Engineer: The surface our minibinder covers is mostly one helix of a bacterial response regulator, with leucines and a methionine toward one end and glutamates along its length.

The target sequence is: MKILIVEDEALLAMELESEVEEAGHEIVGVAAESKQALSLIEKSSPQFAFVDIQLLDGPTGIDVGRHLASRSIPYVFVSGNLKRIPEDFAGALGAIEKPYTMNGLQNALEFIDTIVNGEHQSVTAPPSLVLSPRLLAALSA

The starting binder is: GPPSPSSSASLEARIARFVPRLEAYLRRLGLERRASRARKERFARLFFSEHDFSGKQELFDRFFLDQ

This is the structural model for those sequences.
Amino acid sequence: MKILIVEDEALLAMELESEVEEAGHEIVGVAAESKQALSLIEKSSPQFAFVDIQLLDGPTGIDVGRHLASRSIPYVFVSGNLKRIPEDFAGALGAIEKPYTMNGLQNALEFIDTIVNGEHQSVTAPPSLVLSPRLLAALSA
Amino acid sequence: GPPSPSSSASLEARIARFVPRLEAYLRRLGLERRASRARKERFARLFFSEHDFSGKQELFDRFFLDQ
Repeated sequence: MKILIVEDEALLAMELESEVEEAGHEIVGVAAESKQALSLIEKSSPQFAFVDIQLLDGPTGIDVGRHLASRSIPYVFVSGNLKRIPEDFAGALGAIEKPYTMNGLQNALEFIDTIVNGEHQSVTAPPSLVLSPRLLAALSA
Repeated sequence: GPPSPSSSASLEARIARFVPRLEAYLRRLGLERRASRARKERFARLFFSEHDFSGKQELFDRFFLDQ
């Protein structure tokens, strides 16, 4: 997948880039604030995104997420506080809570790749990924 | 006698991708020219061996700010 990372902590973003590449995906860009993220979404047309709620310009990751959803681009939040996620998850597939382990991230990314590529039959979400209510209902049926 | 396990080659490939990103970050901080390539590569090796993110931030500070 072509993956966008929206994260303002540079070392964390570099670690996430490395893990995404180790999983065989491509990084199309890294954004530390909302304006940069919106520009990269337009320029690179990502297939998926990781979106931190807290960015350099405030808790604007939610707005980035709603923009991704309006373009039908799947994404997950990465957050130290899941209570800040709107009730509708702003259209996200789910969320990964900080701090996360590298194994937890890898398991989540593998599951997401399966869901995005339409092979989600009989798959079980890993504990590291909190599913949106909409996705949870769809998989539980 | 061919060479060896891909795990060592995988780490070298990770370091090779990481160092340019580290250099760009150091350049934004005005610190890039204070650190040799060898020091950046040494940081990258320790970065990938450290499991705790707060330890990675301390490692960065020690390598690039405490000089």

How do they meet?

Analyst: Every structure and outcome here reflects a computed view of the interface, and none is a laboratory measurement. Binder F18, Y25, F47, F53 and F60 cover the hydrophobic patch of target A10, L11, L12 and M14. Binder R14, R17, R21 and K56 form salt bridges with the target's glutamates. Each design is compared with the incumbent, the best so far.

Engineer: Take A to R at position 13, E to A at 58, L to A at 59 and D to N at 66.

Analyst: Computed binding goes up, and this becomes the incumbent. Binder A13 has no lasting contact, whereas the longer, positive arginine forms a salt bridge with target E22. The other positions stay off the target. The bridge is a plausible cause, but it isn't tested alone.

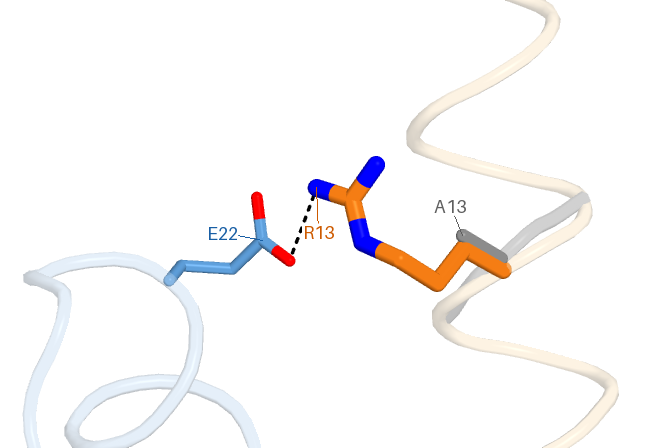
A to R at position 13 beside target E22, with the old side chain gray, the new one orange and target residues blue. The close-ups each come from a single predicted structure, whose polar contacts are dashed; some don't hold up in repeat predictions, and the text doesn't count them.

Engineer: What about R to K at position 14, F to L at 43 and F to G at 53?

Analyst: The predicted effect is strongly negative, and the binder has no reliable placement. In the incumbent, R14 hydrogen-bonds to target S18, pairs with E19 and rests against E22. Binder F43 and F53 both cover target L11, with F53 also reaching L12. Either the polar or the hydrophobic losses could be responsible.

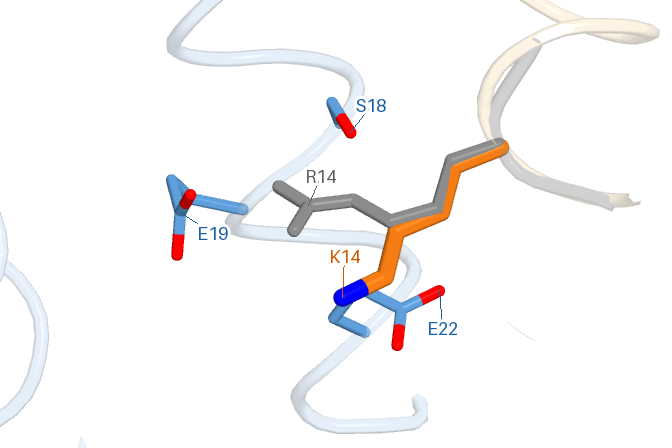
R to K at position 14, with target S18, E19 and E22.

Engineer: And Q to E at position 57?

Analyst: Computed binding goes down sharply. Binder Q57 only grazes target L11, yet with glutamate no convincing complex emerges. That faint contact doesn't explain the loss.

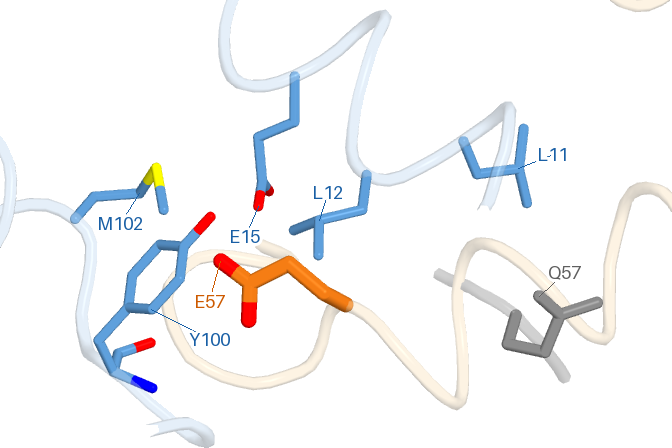
Q to E at position 57, with target L11, L12, E15, Y100 and M102.

Engineer: How does F to A at position 60 fare?

Analyst: It is predicted to be very harmful. The binder's ring lies against target L11, which alanine's methyl group scarcely reaches. Binder Y25 picks up contact with L11, but apparently cannot replace the missing bulk.

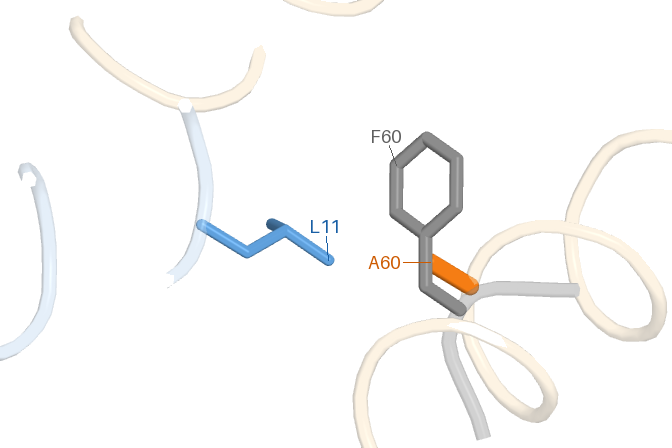
F to A at position 60, beside target L11.

Engineer: What does R to K at position 21 do?

Analyst: The predicted effect is negative. Binder R21 lies along target M14 and E17 and forms salt bridges with E17 and E21. Lysine keeps the packing but loses the E17 bridge, while binder R17 gains one to target E22. Arginine's broad charged tip probably spans the glutamates better.

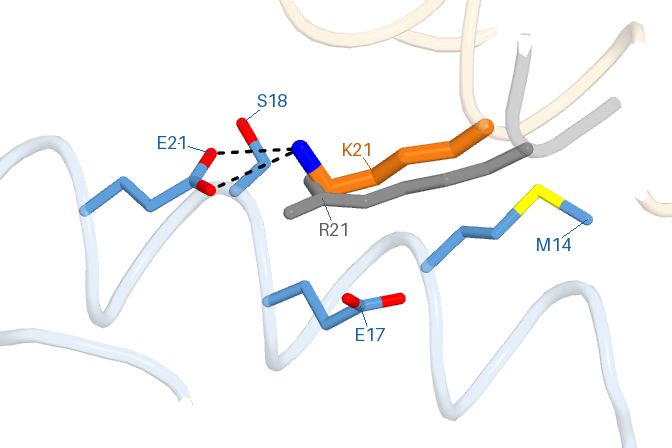
R to K at position 21, with target M14, E17, S18 and E21.

Engineer: Consider F to M at position 53.

Analyst: This is predicted to be helpful, and it joins the incumbent. Methionine keeps phenylalanine's contacts with target L11 and L12 and adds E15, while binder K56 stops packing against E15. A flexible hydrophobic chain may follow this surface more closely than a rigid ring.

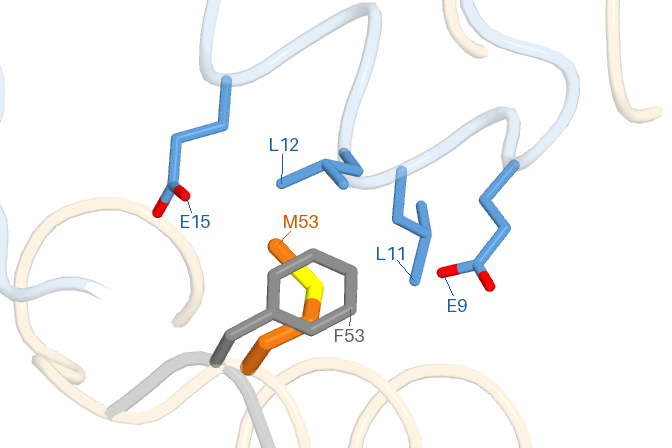
F to M at position 53, with target E9, L11, L12 and E15.

Engineer: Now S to W at position 10, R to H at 17, R to S at 28 and Q to I at 57?

Analyst: Computed binding goes far down. Tryptophan keeps serine's hydrogen bond to target E22 and adds packing there, but histidine loses arginine's salt bridge to target E21. Binder position 28 gives up a faint touch on target A10, and position 57 loosens from target L11. The lost bridge is one suspect among several.

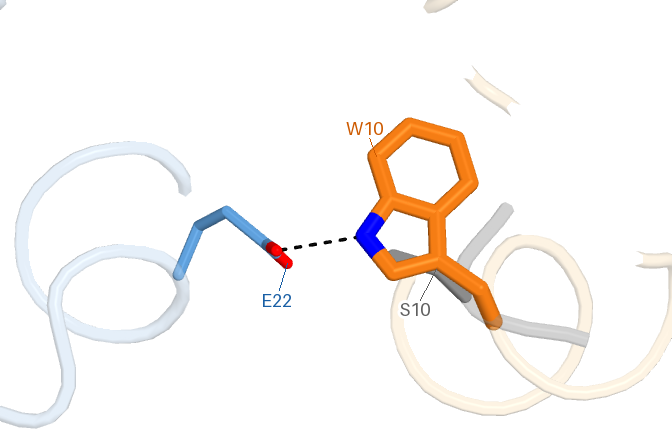
S to W at position 10, beside target E22.

Engineer: What happens with G to E at position 55?

Analyst: It is predicted to be harmless, with no gain, so the incumbent stays. Neither residue holds a target contact, which may be why the charge is tolerated.

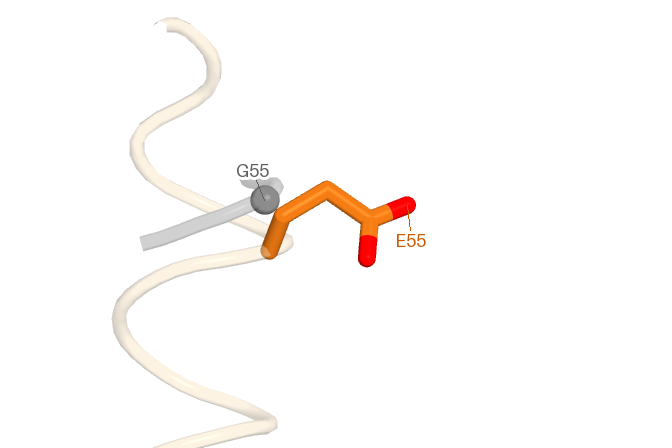
G to E at position 55, with no target residue near enough to draw.

Engineer: And S to E at position 7, R to A at 27, L to R at 46 and L to I at 65?

Analyst: The predicted effect is neutral, and the edits aren't kept. None of these positions engages the target before or after. Binder K56 regains its packing against target E15, without evident benefit.

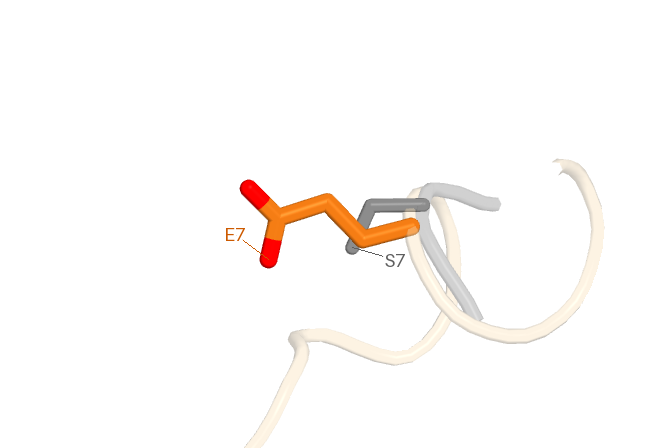
S to E at position 7, with no target residue nearby.

Engineer: Take R to K at position 14, F to R at 18, L to I at 22 and M to L at 53.

Analyst: Together they are predicted to be very harmful, leaving the binder's position uncertain. The edits disturb R14's network with target S18, E19 and E22, put a charge where F18 covers target M14, and reshape M53 over target L11, L12 and E15. Binder L22 only brushes M14 in the incumbent. No single edit can be blamed.

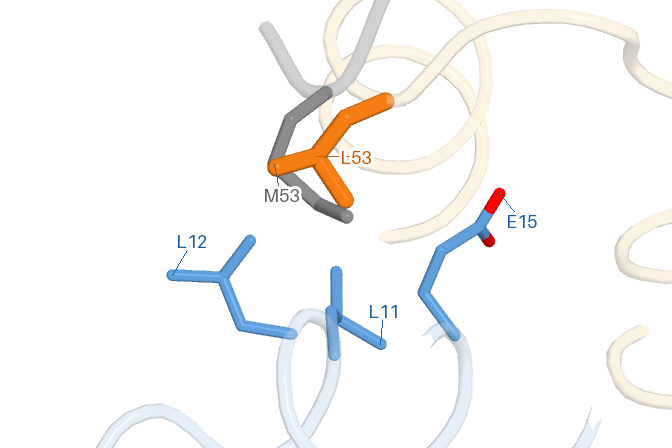
M to L at position 53, with target L11, L12 and E15.

Engineer: What about R to F at position 17, L to K at 22 and F to L at 60?

Analyst: Computed binding goes down steeply, with no dependable complex to inspect. Phenylalanine cannot reproduce R17's salt bridge to target E21, lysine brings charge near target M14, and leucine offers target L11 less surface than F60. Any of these may contribute.

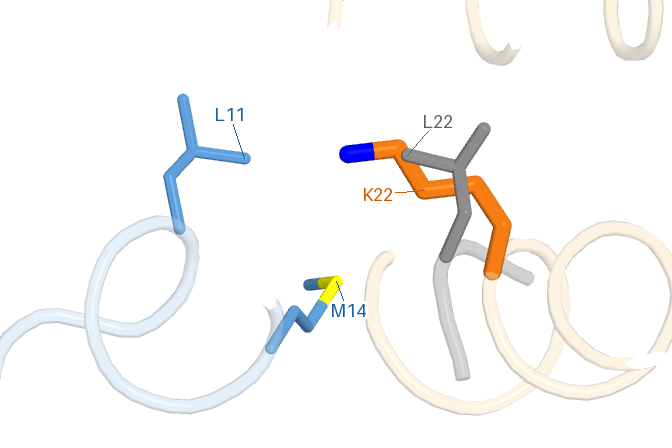
L to K at position 22, with target L11 and M14.

Engineer: How about R to Q at position 14, R to K at 21 and F to D at 47?

Analyst: The predicted effect is strongly negative, and the new contacts are unclear. Glutamine lacks the charge that pairs R14 with target E19, and lysine at 21 is already unfavorable alone. Binder F47 sits against target L11 and E15, where aspartate would probably lose packing and meet repulsion.

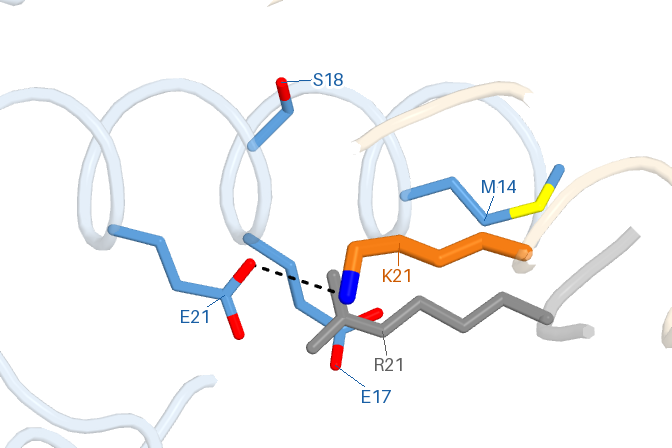
R to K at position 21, near target M14, E17, S18 and E21.

Engineer: And S to E at position 7 by itself?

Analyst: Computed binding is essentially unchanged, so the incumbent keeps serine. This loop position has no stable target contact with either side chain.

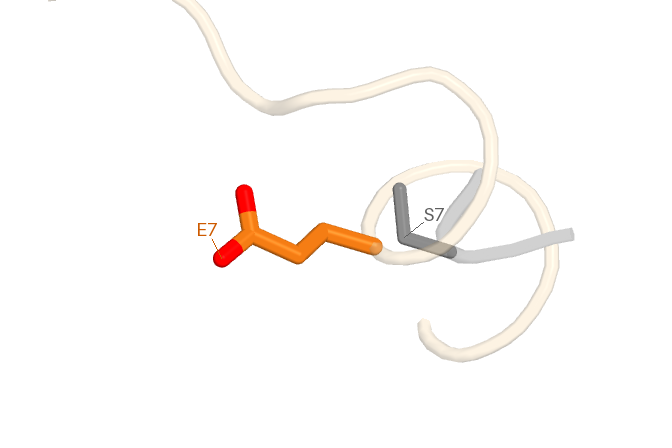
S to E at position 7, with no target residue in range.

Engineer: What does F to D at position 60 do?

Analyst: It is predicted to be very harmful, and the binder finds no clear seat. A short, charged group replaces the ring against target L11. Taken with the alanine result, this suggests that the position needs hydrophobic bulk.

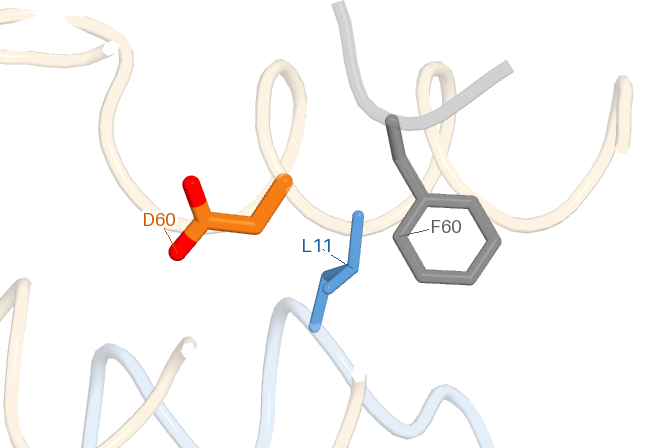
F to D at position 60, beside target L11.

Engineer: Consider R to Y at position 14, R to N at 17, F to Y at 47 and M to I at 53.

Analyst: Computed binding goes down a long way, with no trustworthy arrangement. The binder loses the charges that pair with target E19 and E21. It also adds a hydroxyl and a branched chain where F47 and M53 meet target L11 and E15. These effects can't be separated.

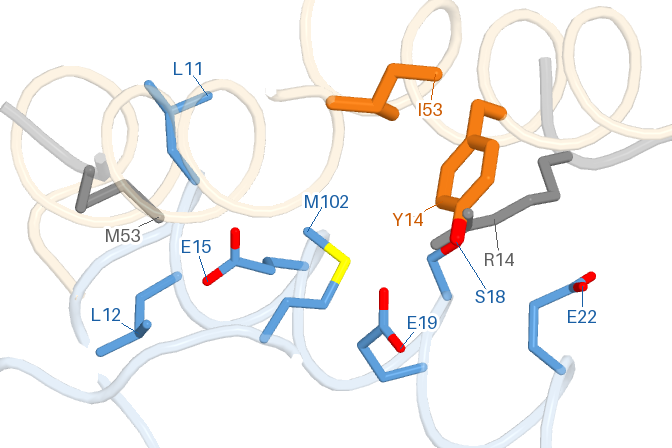
R to Y at position 14 and M to I at 53, with target L11, L12, E15, S18, E19 and E22.

Engineer: Now Y to F at position 25, F to H at 47 and F to R at 60?

Analyst: The predicted effect is heavily negative, and the docking is unresolved. Binder Y25 covers target A10 and M14, and phenylalanine at least retains a ring. Replacing F47 and F60 with polar side chains around target L11 seems the likelier problem, though that is an inference.

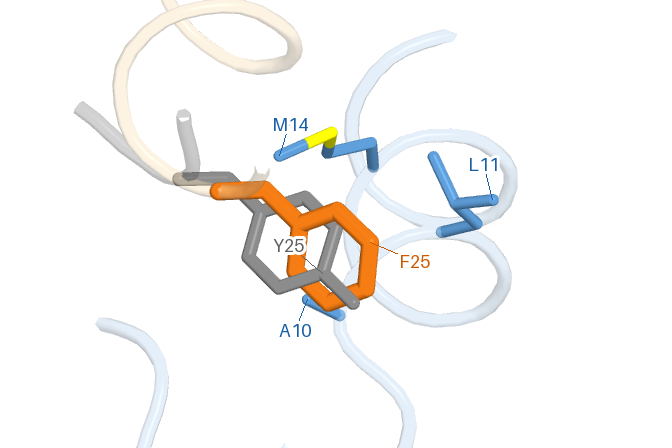
Y to F at position 25, with target A10, L11 and M14.

Engineer: What about S to A at position 6, A to P at 16 and D to R at 61?

Analyst: Computed binding goes up, and all three enter the incumbent. None holds a target contact before or after, so contacts don't explain the gain. A more positive binder might suit this acidic surface, or proline might adjust the first helix, but neither idea is tested separately.

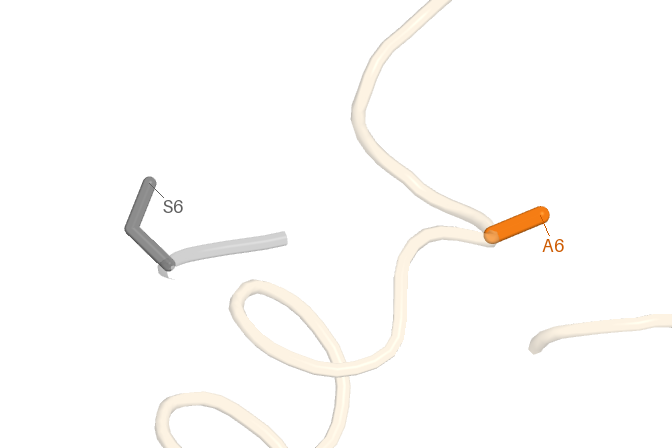
S to A at position 6, with no target residue close by.

Engineer: How does Q to E at position 57 fare on this incumbent?

Analyst: Here it is predicted to be harmless, though it isn't adopted. Glutamine skims target E9 and L11, while glutamate sits near the like charge of E9. The contacts don't explain why the earlier large loss disappears, but the effect seems to depend on the rest of the binder.

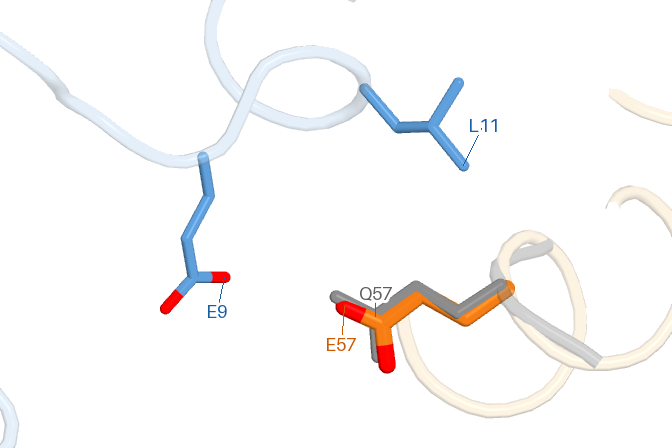
Q to E at position 57, with target E9 and L11.

Engineer: And S to V at position 36?

Analyst: The predicted effect is strongly negative, with no credible bound arrangement. Binder S36 has no persistent target contact, so the interface offers no explanation. It lies in a loop, where branched valine might disturb the turn between helices.

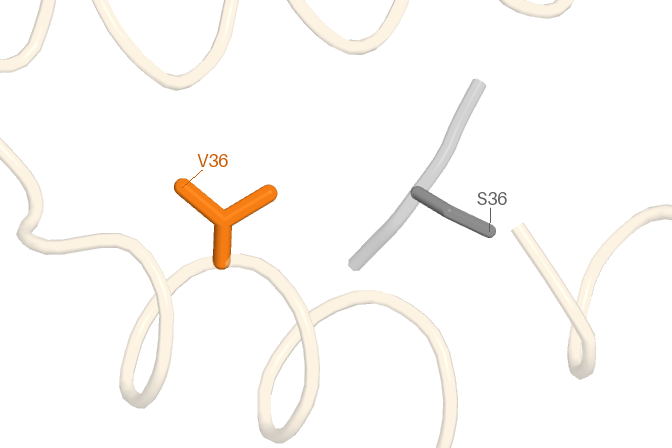
S to V at position 36, with no target residue close enough to show.

Engineer: Which design is best overall?

Analyst: The standing incumbent, whose computed binding is far above the start's, with a confidently predicted interface. It carries A6, R13, P16, M53, A58, A59, R61 and N66.

Its sequence is: GPPSPASSASLERRIPRFVPRLEAYLRRLGLERRASRARKERFARLFFSEHDMSGKQAAFRRFFLNQ

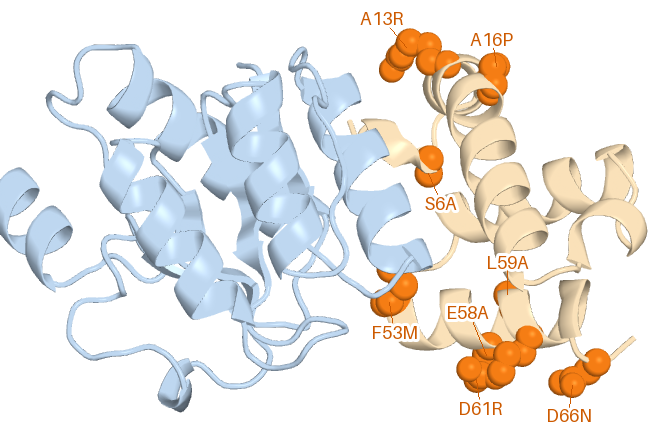
The whole complex, with the target pale blue, the binder pale orange and side chains that differ from the start as orange spheres.

Engineer: What does this target want from a binder?

Analyst: The predictions favor hydrophobic cover beside positive charge. Binder F43, F47, M53 and F60 surround target L11, while binder F18 and Y25 cover target M14 and binder F48 meets target S18. Single edits support a large hydrophobic side chain at 60, methionine over phenylalanine at 53, and arginine over lysine at 21. Binder R13, R14, R17 and R21 pair with target E22, E19, E21 and E17, and binder K56 with target E15.

The predictions disfavor small or charged replacements in the hydrophobic cluster and removal of the bridging arginines, although much of that evidence comes from combined edits. They also favor keeping serine over valine in the loop at 36, even though it makes no lasting contact with the target.